# Reading a helical minibinder against a methionine-lined face

Target, a DUF2383 domain-containing protein from Oscillospiraceae: MLTEAELLQYIYQTTEMGRDGIQSVLPHAEDETFHQALEQQLTEYEKLYGATGKMLRERGQEPKGLNPMVKASSEMMSAMKTMADHSTSKIAEMMIQGNTMGMTKSLKHLHDYHGKDERVRDLANKLLKTEEANIQQMKKFL

Starting binder, a minibinder built from three helices: DDDDDDDRRSFEELLDLINQFLRNLEDFIEDDDDDEDEKEFAKEFLKQIKELKDEIKRVKKRDISRESFLRFIAIVYDNVKNFFNFFWDRFNR

Here is the predicted structure of the unmutated complex.
Amino acid sequence: MLTEAELLQYIYQTTEMGRDGIQSVLPHAEDETFHQALEQQLTEYEKLYGATGKMLRERGQEPKGLNPMVKASSEMMSAMKTMADHSTSKIAEMMIQGNTMGMTKSLKHLHDYHGKDERVRDLANKLLKTEEANIQQMKKFL
Amino acid sequence: DDDDDDDRRSFEELLDLINQFLRNLEDFIEDDDDDEDEKEFAKEFLKQIKELKDEIKRVKKRDISRESFLRFIAIVYDNVKNFFNFFWDRFNR
Repeated sequence: MLTEAELLQYIYQTTEMGRDGIQSVLPHAEDETFHQALEQQLTEYEKLYGATGKMLRERGQEPKGLNPMVKASSEMMSAMKTMADHSTSKIAEMMIQGNTMGMTKSLKHLHDYHGKDERVRDLANKLLKTEEANIQQMKKFL
Repeated sequence: DDDDDDDRRSFEELLDLINQFLRNLEDFIEDDDDDEDEKEFAKEFLKQIKELKDEIKRVKKRDISRESFLRFIAIVYDNVKNFFNFFWDRFNR
């Protein structure tokens, strides 16, 4: 069972990963429309990241960033994929796959959360909605 | 720049990331406070990343083809993904 703090830390780390993931592919996004879509998604992750960090601090918790092993492996995955193929379609595919995995894990965390804090629950639902919307947006670039 | 120059820059960027990652892995393995199961996983992974580094050098020297290298990198990608999931699940539950 997840506490409110555990769910918020997950959201903080997941939004950090979403932010970092988009930042890693942005230099390869040469199509202007695709680049703008990624920048819009980056802004949404930055908003969630900031809001989650603020909510953690309001509750006396220090936001924990991504573990260095997780961060380093994520950067390696992005570099290896873009080295092989950095076309718009390939990057969109990568984004869909990453967001689907993230949405799955986010759903499991939300289902394990039995707390009554509606603001925490609303923030988790915003993350899920963002992940789902980002998948739909990236489908247009396949 | 042509395709060969773009490949050299891409290999150099990947090599920089690999060297950073190897340092992080070595520090993690040497830290007495870390979980022994995590250290064993990291040691096995360190070996695979060193092999990737060697394969990058071989493709740069044209000792193997770009096509063969990309098949190898796809295998390593799956291993990096497993490593990512292992640590992600343990730190995020």

## The site and the starting interface

The target offers a helical face rich in methionine. M69, M76, M77, M80 and M83 line one long stretch, with A72, S73 and A84 among them. Beside it lie Y10, Q13, T14 and M17 on another helix, K105 and H109 on a third, and a loop at G65, L66 and N67.

The binder covers this face with helices 1 and 3. From helix 1, F11, L14, I18, F21 and F28 reach the methionine stretch. From helix 3, F69, I73, Y77, V80, F83, F84 and F87 do the same, while W88, D89, F91 and N92 extend toward the loop, K105 and H109.

Every structure here is computed, and whether a design counts as a likely binder is judged from its modelled interface, not from an experiment. Each variant below is built on the best design so far and compared with it.

## Helix 3, from the methionines to the loop

The first variant combines Y77D and F83S. It is much less likely to bind, by the model, so the best design so far remains the start. In that design, binder Y77 lies against target M77, M80 and K81, and F83 against M69 and S73. With D77 and S83 the model finds no placement it can trust, so new contacts cannot be read. A plausible reason is that both changes swap an aromatic ring for a small polar or charged group beside greasy methionines.

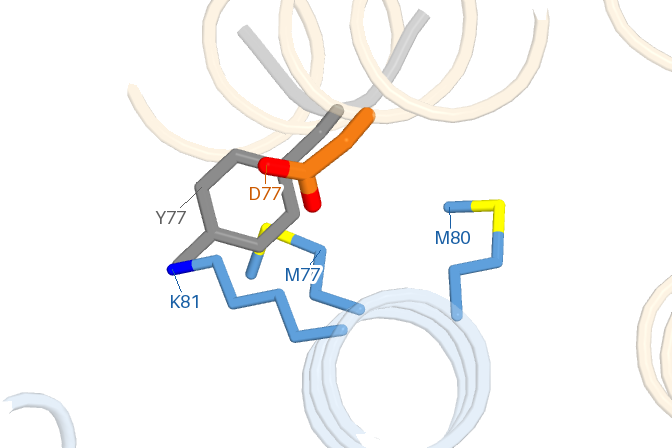
Y77D on the binder, near target residues M77, M80 and K81, with the old side chain in gray, the new one in orange and the target in blue. In every panel, a dashed line is a polar contact in that particular model; some don't hold up in repeat predictions, and the text doesn't count them.

Next come F11L and D89Q. The predicted effect is neutral, and neither change is carried forward. F11 touches target M83 and D89 forms a salt bridge with K105; L11 and Q89 hold no lasting contact. Meanwhile the side chain of binder R66 gains a hydrogen bond to the backbone of target A84. Perhaps the lost contacts contribute little, or the new one offsets them.

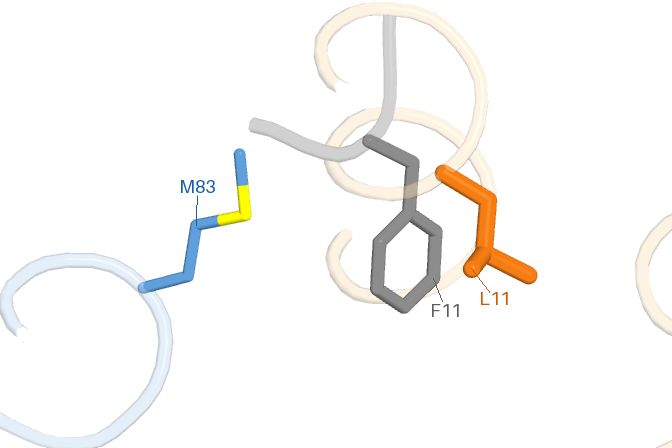
F11L on the binder, beside target M83.

V80A and F91A are tried together. This variant scores above the best design so far and replaces it, so both changes stay. V80 packs against target S73, M77 and M80, and A80 only grazes them. F91 rests on N67 in the loop, and A91 loses that contact. Binder V76 now reaches M80, but on the whole the contacts thin out, so they do not explain the gain.

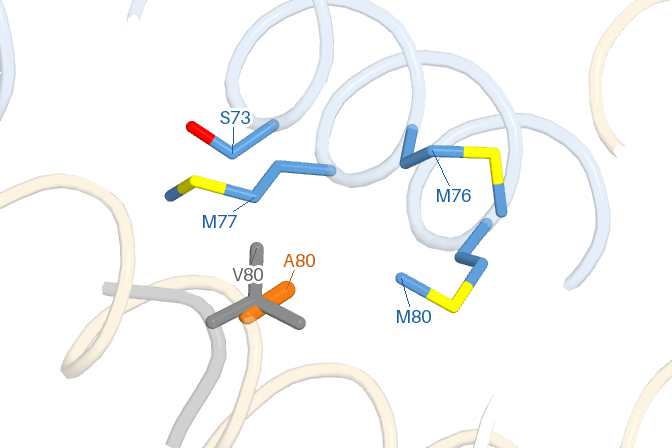
V80A on the binder, facing target residues S73, M76, M77 and M80.

## Both helices against the methionine stretch

L25Y on helix 1 is paired with F69W on helix 3. The pair is predicted to be harmful, and the best design so far is kept. Y25 settles against target M69, which L25 hardly meets, and W69 holds the contact with M83 that F69 had. Binder F11 loses M83, while I73, V76 and A80 gain methionine contacts. The contacts alone would not foretell a loss; the extra bulk of both new side chains may carry a cost they do not show.

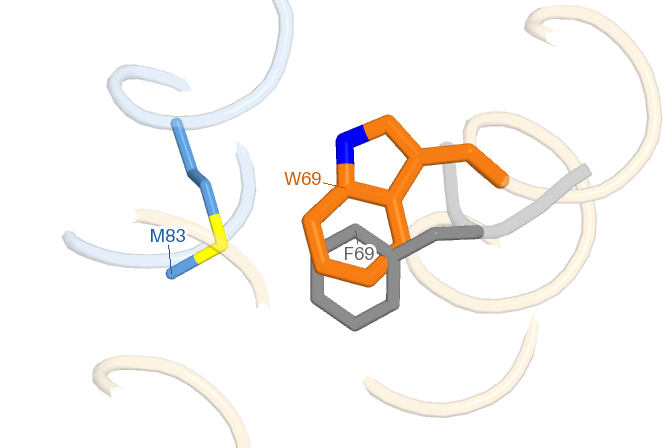
F69W on the binder, beside target M83.

The following variant holds I18L and N92D. It scores below the best design so far and is dropped. L18 still packs on target M76, as I18 does. N92 touches Y10 and K105, whereas D92 has no stable partner. An acidic group might be expected to suit the positive K105, yet the model shows no such pairing. Losing the N92 contacts is the likelier cause, though the two changes are not separated.

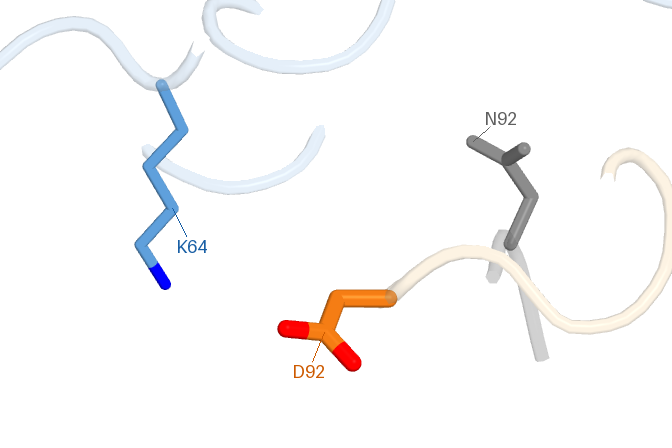
N92D on the binder, near target K64, with the old binder laid onto the new pose.

K81Y and F83D come together next. They are predicted to destabilize the complex badly, so K81 and F83 stay. K81 lies along target M77, and F83 covers M69 and S73. No dependable pose emerges for the replacements. An acidic group at 83 would put a negative charge next to nonpolar M69, which probably hurts; the part played by Y81 is unknown.

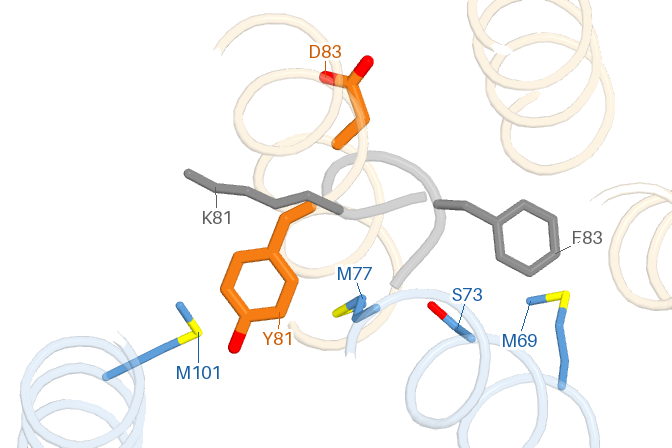
K81Y and F83D on the binder, near target residues M69, S73, M77 and M101.

Another variant carries F84W and F87Y. The predicted effect is strongly negative, and both phenylalanines are retained. F84 nestles among target M17, V70, S74, M77 and M101, and F87 sits on M69. The model cannot place the new side chains reliably. Tryptophan adds bulk and tyrosine adds a polar hydroxyl, and either could disturb a fit made by plain phenyl rings.

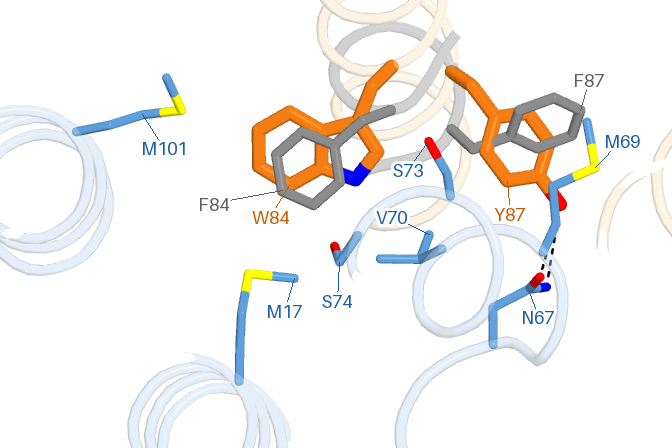
F84W and F87Y on the binder, among target residues M17, N67, M69, V70, S73, S74 and M101.

F28L on helix 1 joins F83Y on helix 3. This variant is far less likely to bind, by the model, and is set aside. F28 packs on target M69, but L28 just brushes it. Y83 keeps M69 and gives up S73. Elsewhere, binder W88 loses Y10 and A80 gains M77. Leucine's smaller surface and tyrosine's added polarity both plausibly weaken the cover over M69.

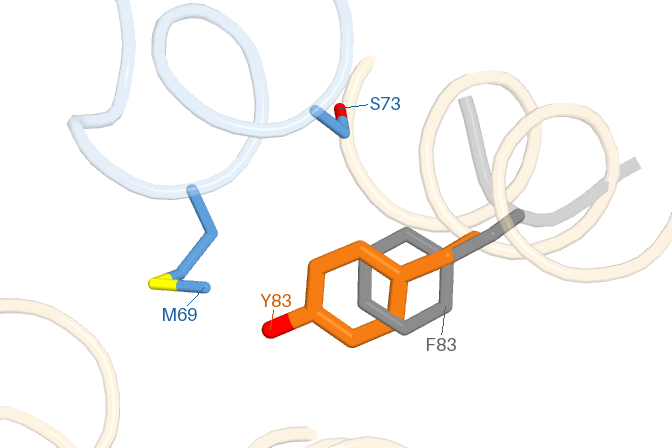
F83Y on the binder, beside target residues M69 and S73.

## The end of helix 3 and the aromatic core

A91Q and N92T are neighbors at the end of helix 3. Together they are predicted to stabilize the complex, and both join the best design so far. A91 has no lasting contact, whereas Q91 packs on target Q13, L66 and N67, and its side chain hydrogen-bonds to the backbone of G65 and N67. T92 keeps the contacts of N92 with Y10 and K105 and adds a hydrogen bond to K105, while its own backbone bonds to H109. W88 gives up Y10. Polar side chains probably suit this end because the loop offers backbone groups to bond with.

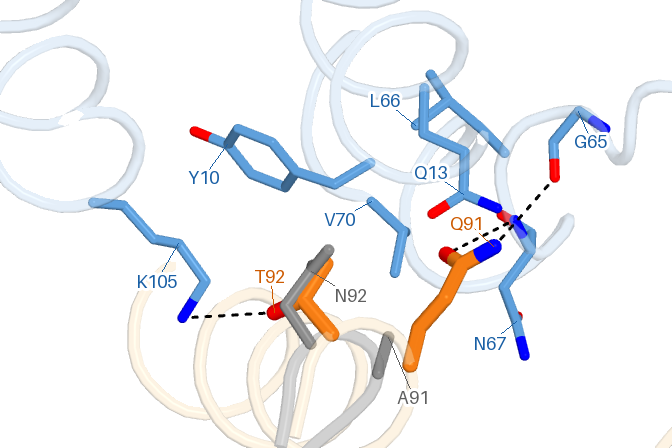
A91Q and N92T on the binder, near target residues Y10, Q13, G65, L66, N67, V70 and K105.

L14M and F83W make up the next variant. The model rates it less likely to bind, and neither change is kept. L14 touches target M76, M80 and M83; M14 trades M76 for A79. W83 still packs on M69 and S73, just as F83 does. So little changes in the contacts that they give no clear reason, though the larger ring at 83 may fit less easily.

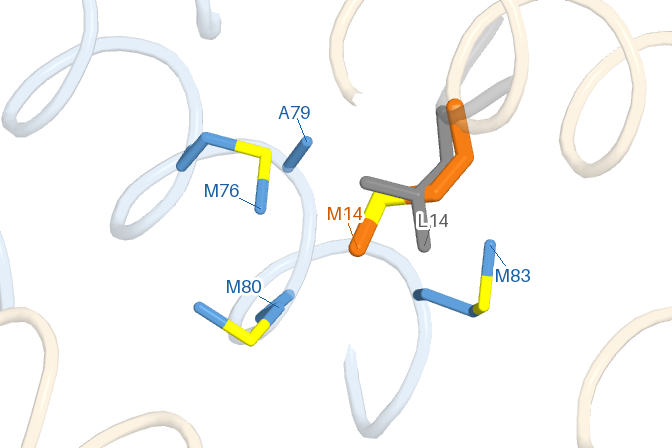
L14M on the binder, facing target residues M76, A79, M80 and M83.

F84A and W88Y are introduced as a pair. They are predicted to be very harmful, and the best design so far keeps both original aromatics. F84 packs on target M17, V70, S74 and M77, but A84 merely skims this region. Y88 holds M17, L66, V70 and K105 but loses the Q13 and T14 contacts of W88. Alanine is probably too small to fill the space of a phenyl ring, and tyrosine covers less than tryptophan.

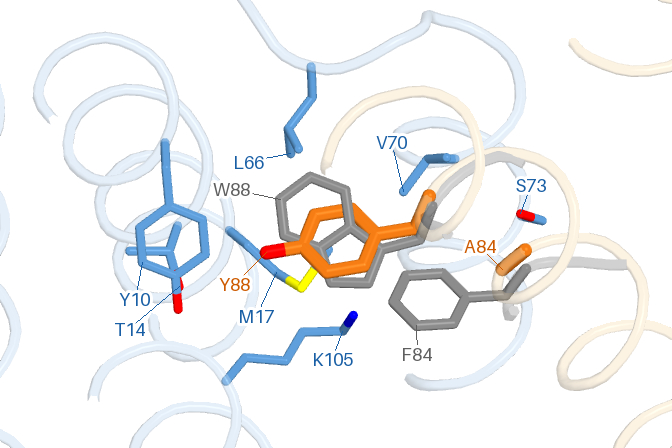
F84A and W88Y on the binder, near target residues Y10, T14, M17, L66, V70, S73 and K105.

F84W returns, this time with W88H. The result scores far below the best design so far and is not adopted. W84 keeps the contacts of F84 and adds target S73 and M101, so here the larger ring is placed. H88, however, retains only V70 and K105, losing Q13, T14, M17 and L66. The smaller, more polar histidine is a likely source of the loss, but a cost from W84 cannot be excluded.

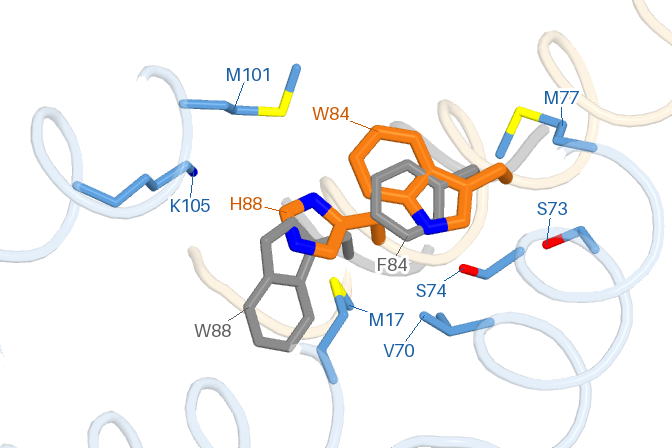
F84W and W88H on the binder, near target residues M17, V70, S73, S74, M77, M101 and K105.

## Around M69 and the G65 to N67 loop

K81H and F87K are combined next. The predicted effect is severely negative, so K81 and F87 remain. K81 lies against target M77 and F87 against M69. Once again the replacements have no trustworthy position. Lysine at 87 would set a positive charge where a nonpolar ring covers M69, a likely penalty, while the share due to H81 stays open.

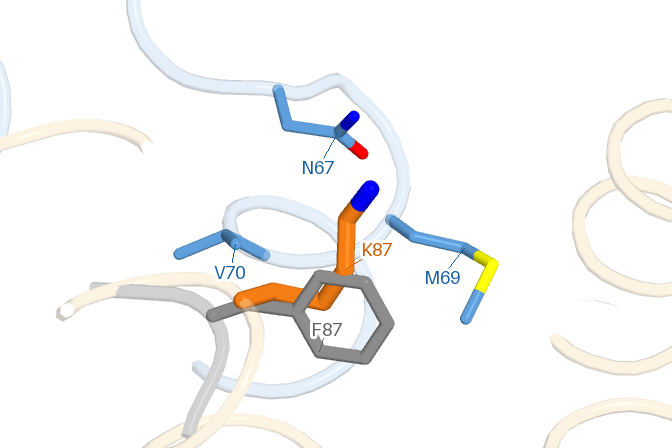
F87K on the binder, near target residues N67, M69 and V70.

F21L on helix 1 is tested with W88T on helix 3. By the model this variant is much less likely to bind, and it is discarded. F21 touches target A72, S73 and M76; L21 keeps only M76. T88 is left with V70 alone out of all that W88 covers. The hydrogen bond from the R66 side chain to the M83 backbone also disappears. Threonine lacks the broad aromatic surface of tryptophan, which plausibly accounts for much of the damage.

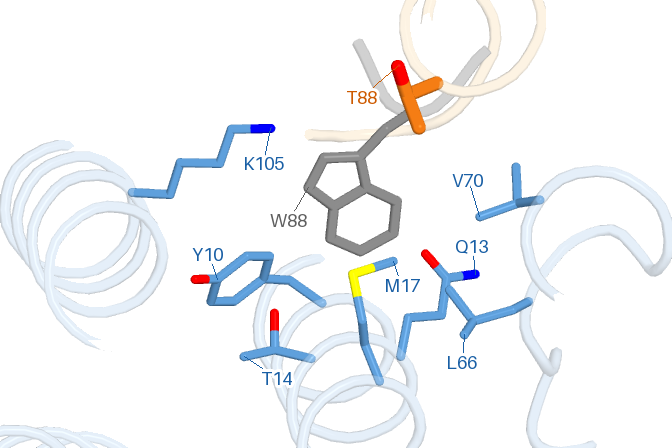
W88T on the binder, among target residues Y10, Q13, T14, M17, L66, V70 and K105.

Y77H and F87W form the next pair. They are predicted to be harmless, with no real gain, and are not carried forward. H77 holds the same target residues as Y77, namely M77, M80 and K81, and W87 keeps M69. On helix 1, F11 and L14 let go of M83 while L17 moves from E75 to M76 and M80, and N24 meets A72. Both positions stay aromatic, which may be why the interface tolerates the pair.

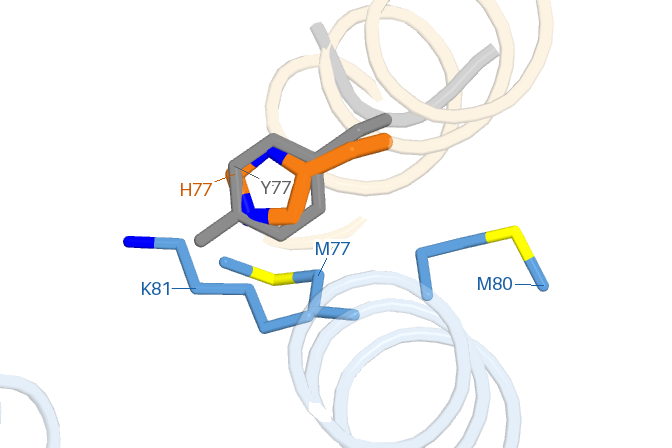
Y77H on the binder, facing target residues M77, M80 and K81.

D6E near the start of helix 1 accompanies Q91L at the end of helix 3. The pair is predicted to destabilize the complex strongly, and Q91 stays. E6 grazes target H86 just as D6 does. L91 still packs on N67 but loses Q13, L66 and the hydrogen bonds to the backbone of G65 and N67. T92 also loses its backbone bond to H109. Leucine cannot make side-chain hydrogen bonds, so the loop probably loses the partner that Q91 supplies.

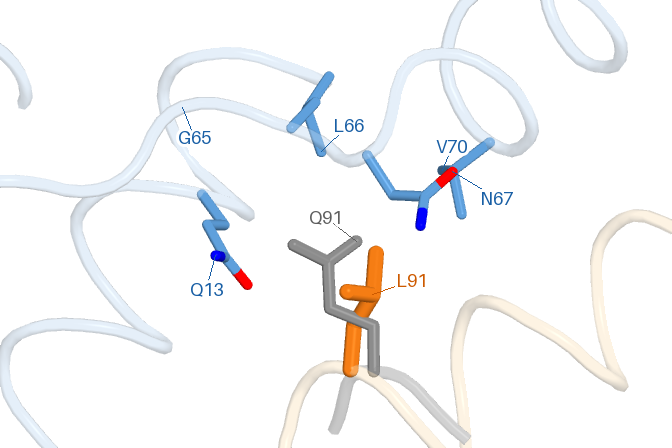
Q91L on the binder, near target residues Q13, G65, L66, N67 and V70.

## The rim and the M80 contact

F11M and N85F are examined together. The variant scores level with the best design so far, which is left unchanged. M11 keeps the contact of F11 with target M83, and F85 packs on M101, which N85 hardly meets. Methionine is nonpolar like phenylalanine, which may explain why position 11 accepts it. The added contact at M101 brings no predicted benefit.

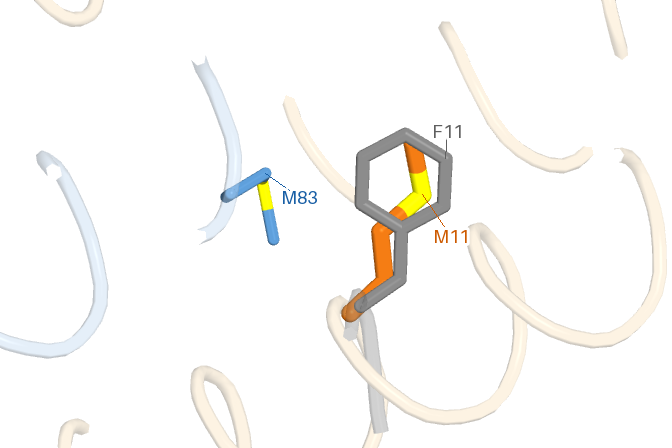
F11M on the binder, beside target M83.

D6N and R66M are the next changes. Their predicted effect is negligible, and D6 and R66 are kept. N6 loses the faint touch on target H86, and M66 cannot replace the hydrogen bond from the R66 side chain to the M83 backbone. These rim contacts probably add little to the modelled interface.

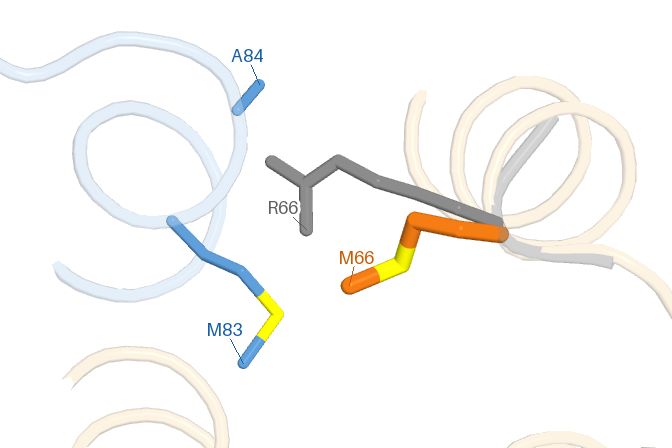
R66M on the binder, near target residues M83 and A84.

R62N on helix 2 is paired with I73V on helix 3. The pair is predicted to be helpful, and both changes enter the best design so far. Neither R62 nor N62 touches the target, and V73 packs on M80 as I73 does. On helix 1, L17 shifts from E75 to M76 and M80, N24 meets A72, and F11 and L14 leave M83. The same shift accompanies Y77H with F87W, which brings no gain, so it does not explain the improvement.

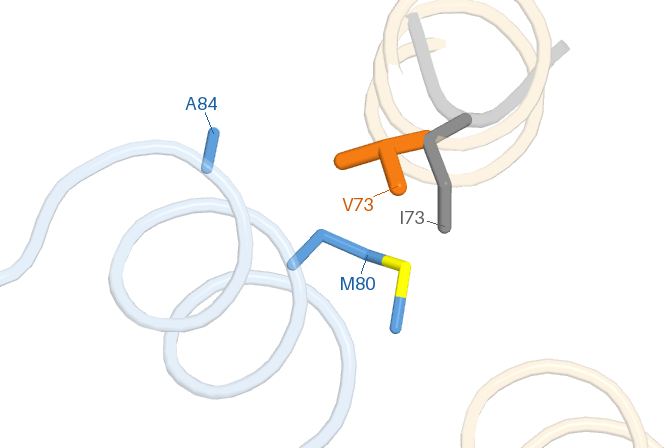
I73V on the binder, near target residues M80 and A84.

## The best design overall

The best design overall carries R62N, I73V, V80A, F91Q and N92T relative to the start, and the model considers it far more likely to bind.

Final binder: DDDDDDDRRSFEELLDLINQFLRNLEDFIEDDDDDEDEKEFAKEFLKQIKELKDEIKRVKKNDISRESFLRFVAIVYDNAKNFFNFFWDRQTR

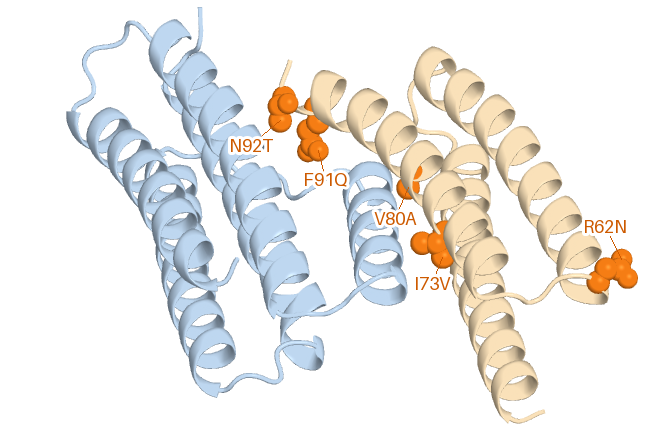
The whole final complex, with the target in pale blue, the binder in pale orange and the side chains that differ from the start as orange spheres.

## What this target wants from a binder

The predictions favor a nonpolar, largely aromatic surface on helix 3 against the target's methionines. F83 and F84 are best left as phenylalanine: every replacement tried there sits in a losing variant, although always beside a second change. At 77 and 87 an aromatic ring seems to be the main need, since histidine and tryptophan are tolerated there together. F87Y does appear in a losing pair, so not every ring is shown to be safe.

W88 bridges Q13, T14, M17, L66, V70 and K105. Tyrosine, histidine and threonine all cover less and all accompany large predicted losses, so tryptophan is the favored choice. On helix 1, F21 and F28 are worth keeping, though the evidence is shared with changes at W88 and F83.

The end of helix 3 calls for different chemistry. Glutamine at 91 can bond to the loop backbone, and threonine at 92 pairs well with it near Y10, K105 and H109. Leucine at 91 and aspartate at 92 both appear in losing variants.

Smaller side chains are acceptable at 73 and 80, where valine and alanine belong to winning pairs. The rim is forgiving: changes at F11, R66 and D89 cost little in the model. What the predictions warn against is an acidic group at 77 or 83, a lysine at 87, or a shrunken side chain at 84 or 88. More contacts are not a goal in themselves, because some variants gain them without any predicted benefit.